# Editing a nanobody against an archaeal replication protein A C-terminal domain-containing protein

The target was an archaeal replication protein A C-terminal domain-containing protein, possibly just one domain of it.

Target sequence: MRSKENTSVEPPSETLTTSDNNAFKTMFKNMICEISESYNKFPFYVLEIMAENYSIPLTELRFLLQNSLNEGFLLLSKDNLYKIKT

Starting nanobody, numbered sequentially along the chain: EVQLQASGGGLVQAGGSLRLSCAASGRTSSILLMAWFRQAPGKEREFVTAIPYRNNITSYTDSVKGRFTISRDNAKNTVYLEMNSLKPEDTAVYYCATYVALSYGGYYGYTASWYWGQGTQVTVSS

In silico complex, binder last:
Amino acid sequence: MRSKENTSVEPPSETLTTSDNNAFKTMFKNMICEISESYNKFPFYVLEIMAENYSIPLTELRFLLQNSLNEGFLLLSKDNLYKIKT
Amino acid sequence: EVQLQASGGGLVQAGGSLRLSCAASGRTSSILLMAWFRQAPGKEREFVTAIPYRNNITSYTDSVKGRFTISRDNAKNTVYLEMNSLKPEDTAVYYCATYVALSYGGYYGYTASWYWGQGTQVTVSS
Repeated sequence: MRSKENTSVEPPSETLTTSDNNAFKTMFKNMICEISESYNKFPFYVLEIMAENYSIPLTELRFLLQNSLNEGFLLLSKDNLYKIKT
Repeated sequence: EVQLQASGGGLVQAGGSLRLSCAASGRTSSILLMAWFRQAPGKEREFVTAIPYRNNITSYTDSVKGRFTISRDNAKNTVYLEMNSLKPEDTAVYYCATYVALSYGGYYGYTASWYWGQGTQVTVSS
């Protein structure tokens, strides 16, 4: 990327690279691990509150949550509570 | 618009320490997060750490946990990265970034986006 002095900040990019978007994935995993230190399982509203504290946008939270269920990082019980797999 | 000024890089031996700084100026009231990313030669830029503007709930990539600490001084709109126990694999250009809420015209009225500063080189010799 170009490094012009104090006028070099581009307008918002139409797309960020996948590596730039991995920030929210990392923040989400940090968040889940923190919640899990206090609770073995937790409902969705806890995820919403904690995502706000981490500044994870709701759209990113929904995407990351679905992916975490698909890849098996999280499990959803019959009681609608989430937990880390193993 | 937010402008970012990063500094503090340099050459250091393995096991050593460095402290990076990044000062934000311009429209800083819309900052949601301040963060550090890094890019090693031939690799994609990777997320290192972030701190929300409103609290101290920090996040770290696994490879730096316990060694790197992010902190913030909101009075100066400055974020810091304290790097300890440095390893050769920490060698990279380090970029400061902010995630900024945008509130202006467009189809839905506003968006949020990352703004990037110039990088500062960190080189860790074995």

All structures and outcomes here were computed, not measured, with each effect inferred by comparing predicted interfaces.

## Trial 1: L32I and N55T

The L32I/N55T variant's predicted affinity probably rose above that of the starting design. In the binder's CDR2, Thr55 kept the hydrogen bond that asparagine had made to the backbone of target Asn53 and also packed against that residue, plausibly helped by its methyl group. Ile32 in CDR1 only grazed target Ser55, as leucine had. Elsewhere, binder Glu44 gained a hydrogen bond to target Thr18, and binder Pro52 met target Ser55. Neither edit was tested alone, and both went into the new baseline.

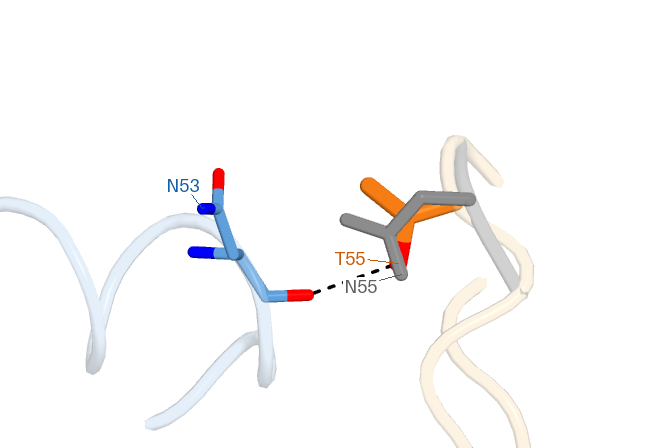
N55T beside target Asn53, with the old side chain gray, the new one orange and the target's residues blue. Dashes in these pictures mark polar contacts in a single prediction; some don't hold up in repeat predictions, and the text doesn't count them.

## Trial 2: I32T and Y108G

With I32T and Y108G, modelled engagement with the target likely remained steady. Glycine in CDR3 gave up the tyrosine's packing on target Thr59, while the backbone of binder Thr32 hydrogen-bonded to target Ser55. Peripheral contacts were traded too: binder Arg45 formed a salt bridge with target Asp20, and binder Glu44 let go of target Thr18. Gains and losses may have cancelled, and the baseline stayed.

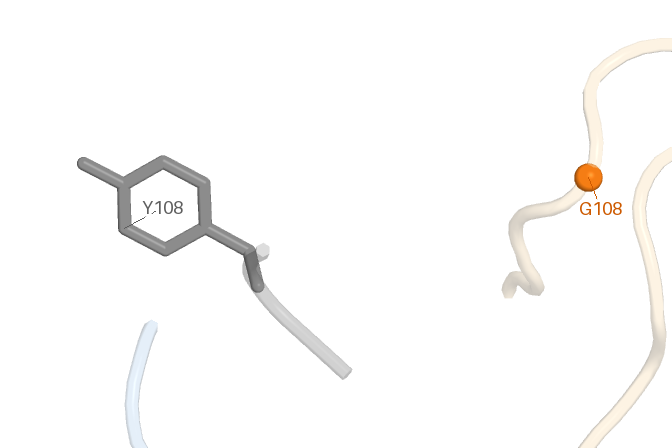
Y108G, with no target residue near enough to be drawn.

## Trial 3: I32T, L33T, I57Q and Y99L

I32T, L33T, I57Q and Y99L together produced looser predicted binding than the baseline. Shortening binder Leu33 to threonine removed its packing on target Met27, and Leu99 in CDR3 still reached target Phe24 but no longer Pro57. The pose shifted. New hydrogen bonds, from binder Gln57 to target Tyr54 and from the Thr32 backbone to target Ser55, apparently did not repay the lost nonpolar packing.

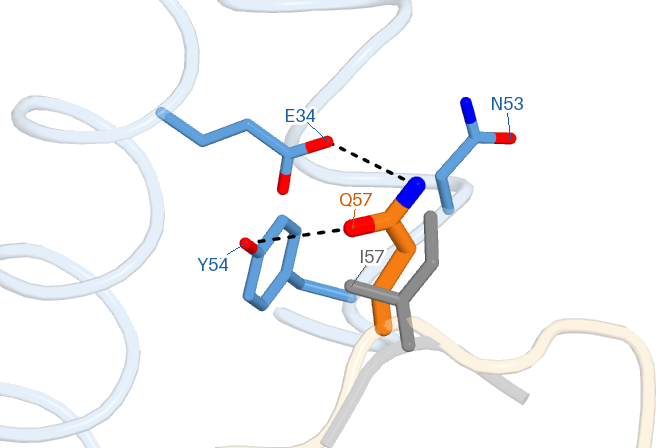
I57Q with target Glu34, Asn53 and Tyr54.

## Trial 4: L33N, S59A, Y99G and Y108W

Per the model, binding after L33N, S59A, Y99G and Y108W moved sharply downward. No reliable pose emerged, so only the old contacts offer clues. Binder Leu33 and Ser59 had both rested on target Met27, Tyr99 on target Phe24 and Pro57, and Tyr108 on target Thr59. Making position 33 polar while removing the ring at 99 plausibly stripped the cover from a hydrophobic patch.

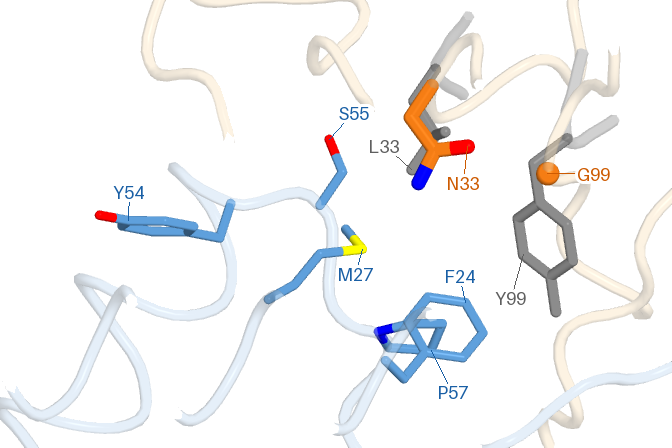
L33N and Y99G with target Phe24, Met27, Ser55 and Pro57.

## Trial 5: I32H and W114H

The I32H/W114H variant's predicted affinity sank far below the baseline, and the model could not place it with confidence. Binder Ile32 had hardly touched the target, whereas Trp114 in CDR3 had lain against target Asp20 and Phe24. I would suspect the exchange of a broad indole for a smaller, more polar ring, though the edits were not separated.

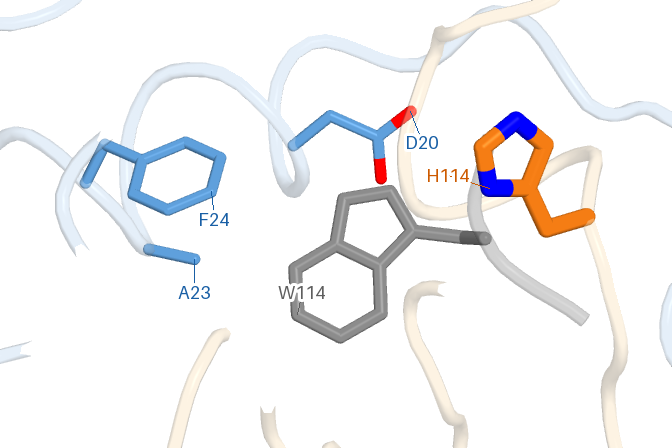
W114H laid onto the baseline pose, near target Asp20, Ala23 and Phe24.

## Trial 6: I32P, P52S, I57W and Y110D

With I32P, P52S, I57W and Y110D, computed engagement likely faded. Much of the new chemistry looked attractive: binder Trp57 spread over target Met27, Asn30, Glu34 and Tyr54, Ser52 hydrogen-bonded to target Asn53 and Ser55, and Arg54 formed a salt bridge with target Glu52. But the pose shifted, binder Ser59 left target Asn30, and Asp110 lost the tyrosine's packing on target Pro57. The bulky tryptophan may have made its contacts at the cost of the overall fit.

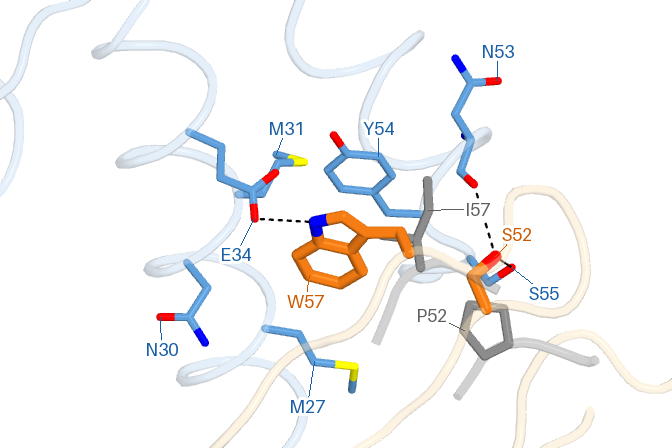
I57W and P52S with target Met27, Asn30, Glu34, Asn53, Tyr54 and Ser55.

## Trial 7: A50F and Y108P

A50F and Y108P, compared with the baseline, produced much looser predicted binding, with no dependable pose. Binder Ala50 in CDR2 had just brushed target Met27, and there may have been no room for a phenyl ring. Proline at 108 also removed the tyrosine that met target Thr59 and could have distorted CDR3.

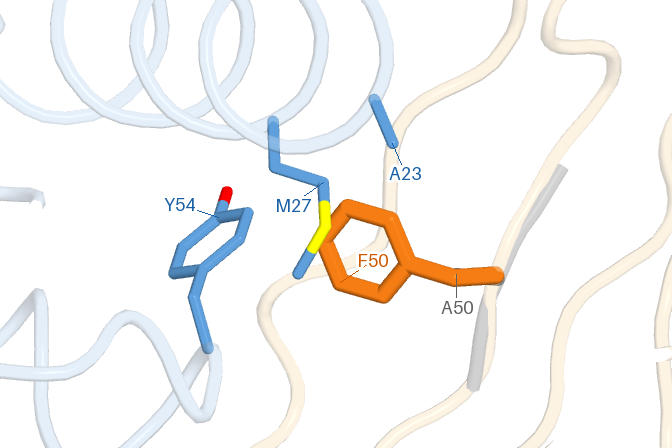
A50F laid onto the baseline pose, near target Ala23, Met27 and Tyr54.

## Trial 8: P52L, T55S, I57E and W114Y

Per the model, binding after P52L, T55S, I57E and W114Y dropped steeply, and the docking became uncertain. Binder Pro52, Thr55 and Ile57 had together gripped the target's Asn53–Ser55 stretch. The edits added bulk, removed a methyl and introduced a charge there, while also shrinking the ring that faced target Phe24. No single cause could be picked out.

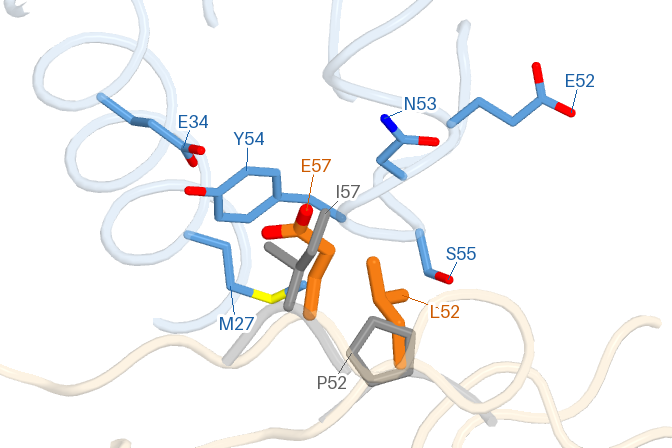
I57E and P52L laid onto the baseline pose, near target Asn53, Tyr54 and Ser55.

## Trial 9: P52I, I57T, S59W and W114F

The predicted affinity of the P52I/I57T/S59W/W114F variant fell well below the baseline. No convincing complex formed. Binder Ser59 had fitted against Met27 and Asn30 on a target helix, where tryptophan may simply be too large. Isoleucine could likewise have crowded target Tyr54, and phenylalanine offered less surface than binder Trp114 had.

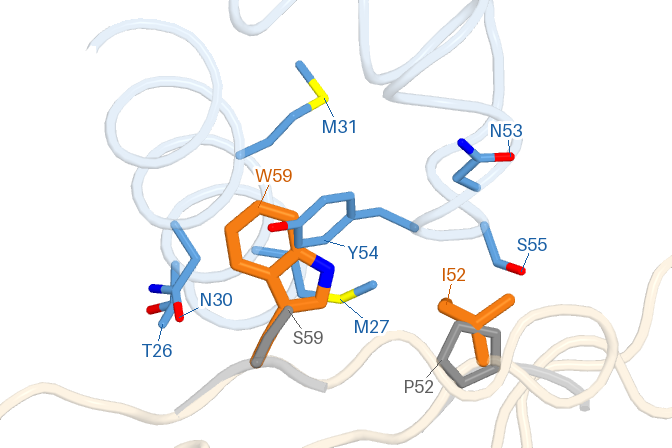
S59W and P52I laid onto the baseline pose, near target Met27, Asn30 and Tyr54.

## Trial 10: P52T and Y107P

With P52T and Y107P, modelled engagement likely held steady. Binder Thr52, close to proline in size, kept the packing on target Tyr54 but lost Ser55, and nearby binder Arg54 gained hydrogen bonds to target Asn53 and the Glu52 backbone. Neither tyrosine nor proline at CDR3 position 107 made a lasting contact. The pair was tolerated, but the baseline was retained.

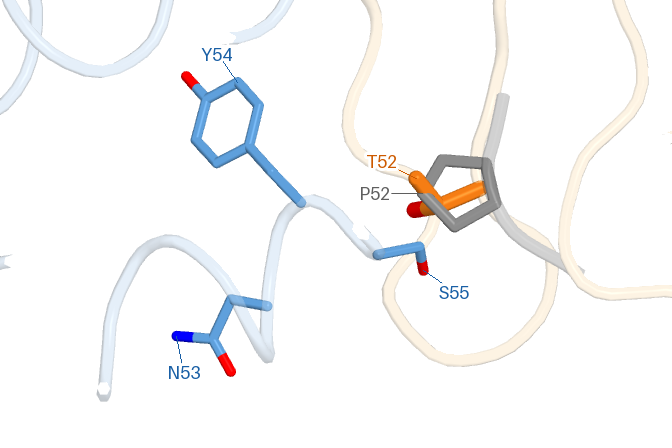
P52T with target Asn53, Tyr54 and Ser55.

## Trial 11: L33I and I57P

L33I and I57P produced predicted binding equivalent to the baseline, which was kept. Binder Ile33 preserved the leucine's contacts with target Met27 and Ser55 and also reached Phe24, as might suit a nonpolar side chain of the same size. Binder Pro57 sat against target Asn53 and Tyr54 just as isoleucine had.

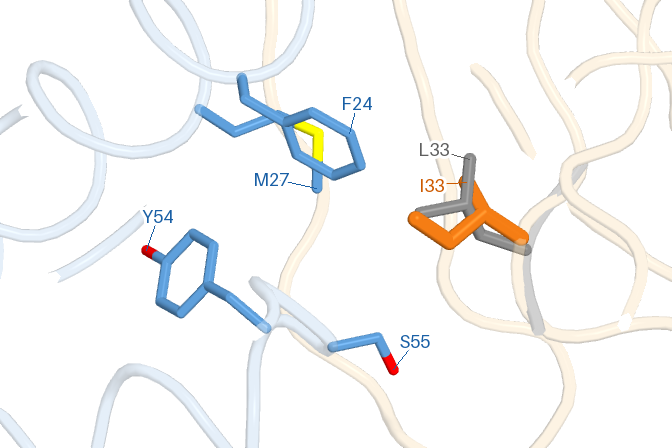
L33I with target Phe24, Met27, Tyr54 and Ser55.

## Trial 12: I32L, L33F, L102D and S103G

Per the model, binding after I32L, L33F, L102D and S103G moved a long way downward. Binder Phe33 packed on target Phe24 and Met27 but lost Ser55, Leu32 stayed marginal, and CDR3 positions 102 and 103 had no stable contact before or after. These modest changes did not explain so large a drop. Crowding at 33 or a less stable CDR3 are possibilities.

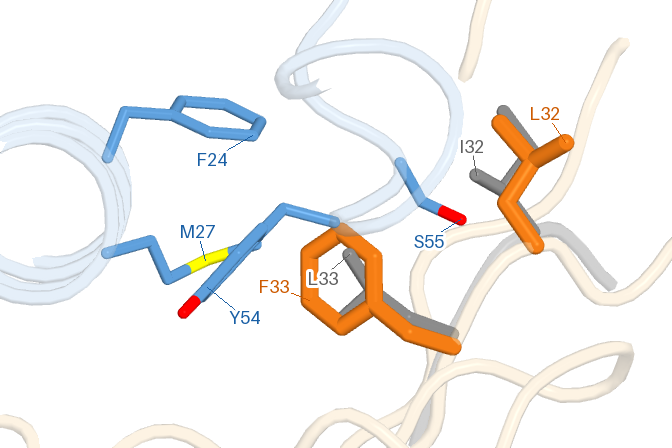
L33F and I32L with target Phe24, Met27, Tyr54 and Ser55.

## Trial 13: L33I and I57S

The L33I/I57S variant's predicted affinity probably stayed level with the baseline, so neither edit was adopted. Binder Ile33 again added target Phe24, and even the small Ser57 remained against target Asn53 and Tyr54. Together with trial 11, this suggested that position 57 did not need a large hydrophobic side chain, at least alongside Ile33.

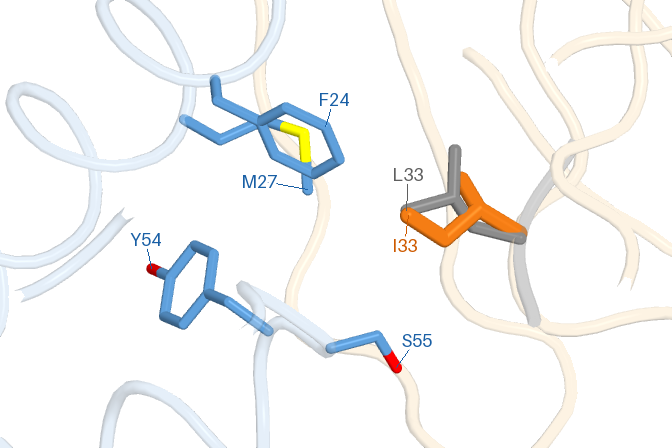
L33I among target Phe24, Met27, Tyr54 and Ser55.

## Trial 14: P52L and S59N

With P52L and S59N, computed engagement faded badly, leaving no trustworthy pose. Both edits enlarged compact binder residues that had sat directly on the target, Pro52 against Tyr54 and Ser55, and Ser59 against Met27 and Asn30. Crowding was a reasonable guess, although the earlier variant with alanine at 59 had also fared poorly, among other edits.

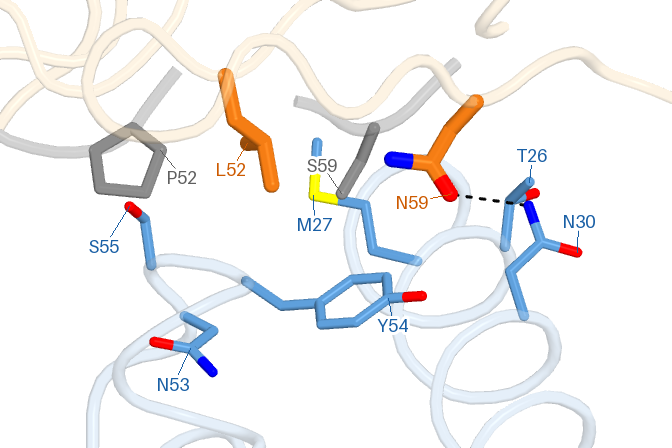
S59N and P52L with target Met27, Asn30, Tyr54 and Ser55.

## Trial 15: A50F, P52Y, Y110I and W114R

A50F, P52Y, Y110I and W114R together produced far looser predicted binding, and the model settled on no clear arrangement. Large rings replaced the small binder residues beside target Met27 and Tyr54, while CDR3 lost the aromatics that had covered target Pro57 and Phe24. Arginine at 114 could in principle have paired with target Asp20, but nothing showed that it did.

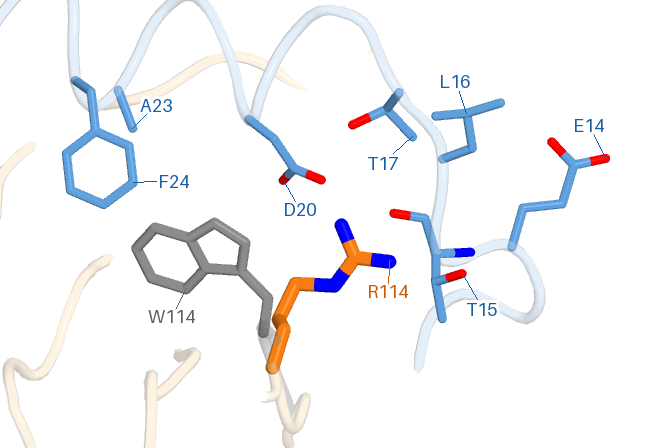
W114R laid onto the baseline pose, near target Leu16, Asp20, Ala23 and Phe24.

## Trial 16: Y99R and G105S

Per the model, binding after Y99R and G105S moved downward. Binder Arg99 formed a salt bridge with target Asp20 and still touched Phe24, but abandoned Pro57. Binder Trp114 gained a hydrogen bond to target Asp20 while losing its packing on Phe24. Position 105 made no consistent contact either way. The new polar interactions seemed a poor trade for aromatic packing, perhaps because exposed charges must compete with water.

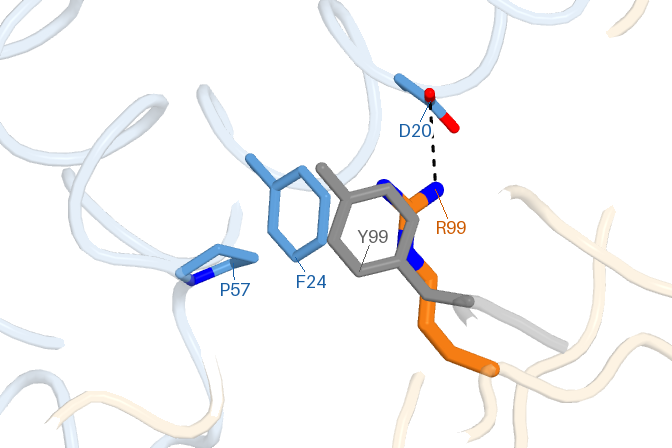
Y99R with target Asp20, Phe24 and Pro57.

## Trial 17: I32T, I57V, Y110R and W114L

The predicted affinity of the I32T/I57V/Y110R/W114L variant sank far beneath the baseline, with no credible pose. Threonine at 32 had been tolerated in trial 2, and valine at 57 was a conservative change. Suspicion therefore fell on the loss of binder Tyr110 from target Pro57 and of binder Trp114 from target Asp20 and Phe24.

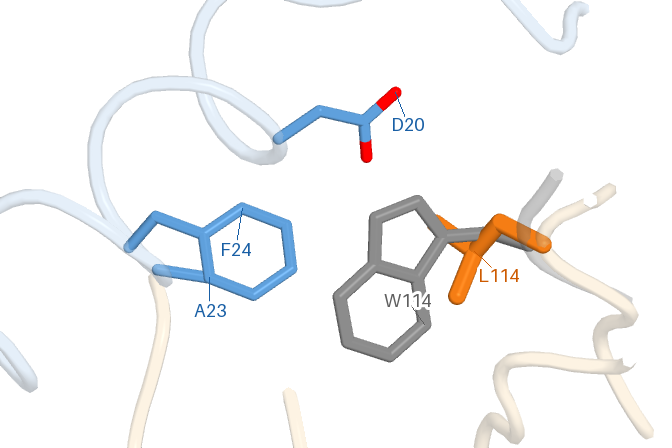
W114L laid onto the baseline pose, near target Asp20, Ala23 and Phe24.

## Trial 18: P52T, Y107P, Y108N and S113T

With P52T, Y107P, Y108N and S113T, modelled engagement likely intensified. Binder Tyr108 had only packed on target Thr59. Asn108 packed on target Pro57 and Thr59 and hydrogen-bonded to the Leu58 and Thr59 backbone and the Thr59 side chain. A short amide suits such a site, where a helix appears to begin and backbone groups need partners. Binder Pro107 now met target Thr59, Thr52 held target Tyr54, and Thr113, like the serine, made no steady contact.

Because P52T and Y107P had been neutral in trial 10, adding Y108N and S113T made the difference. The contacts pointed to Asn108, though it was not isolated. All four edits were carried forward.

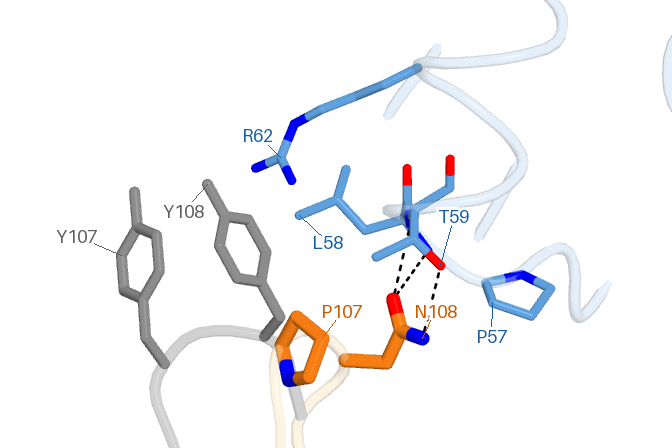
Y108N and Y107P with target Pro57, Leu58, Thr59 and Arg62.

## The resulting design

The best design overall came from trial 18 and carried L32I, P52T, N55T, Y107P, Y108N and S113T. Its predicted binding was far better than the start's, with a confidently modelled interface.

Final sequence: EVQLQASGGGLVQAGGSLRLSCAASGRTSSIILMAWFRQAPGKEREFVTAITYRTNITSYTDSVKGRFTISRDNAKNTVYLEMNSLKPEDTAVYYCATYVALSYGGPNGYTATWYWGQGTQVTVSS

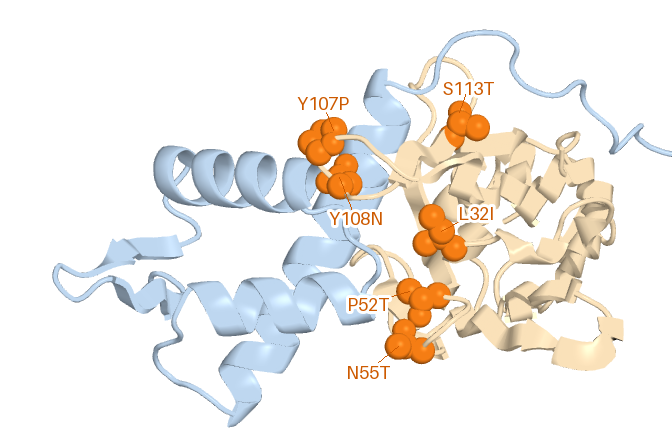
The whole final complex, with the target pale blue, the binder pale orange and side chains that differ from the start as orange spheres.

## What this target wants from a binder

The predictions favored nonpolar cover over the target's Ala23, Phe24, Met27 and Pro57. That meant leucine or isoleucine at binder position 33 and aromatics at Tyr99 and Trp114, supported by framework Phe37 and Phe47. Every variant that replaced Tyr99, Tyr110 or Trp114 was predicted to bind worse, though always alongside other edits.

Along target Met27, Asn30, Asn53 and Tyr54, they favored a compact CDR2: Ala50, proline or threonine at 52, Thr55 bonded to the target backbone, isoleucine, proline or serine at 57, and Ser59. At target Pro57–Thr59, the best model used a short hydrogen-bonding side chain, binder Asn108. Its framework also lay along the target's N-terminal loop, though no edit probed that contact directly.

The predictions argued against bulk at binder positions 50, 52 and 59, against polar residues or a large ring at 33, and against giving up hydrophobic packing to gain a hydrogen bond or salt bridge.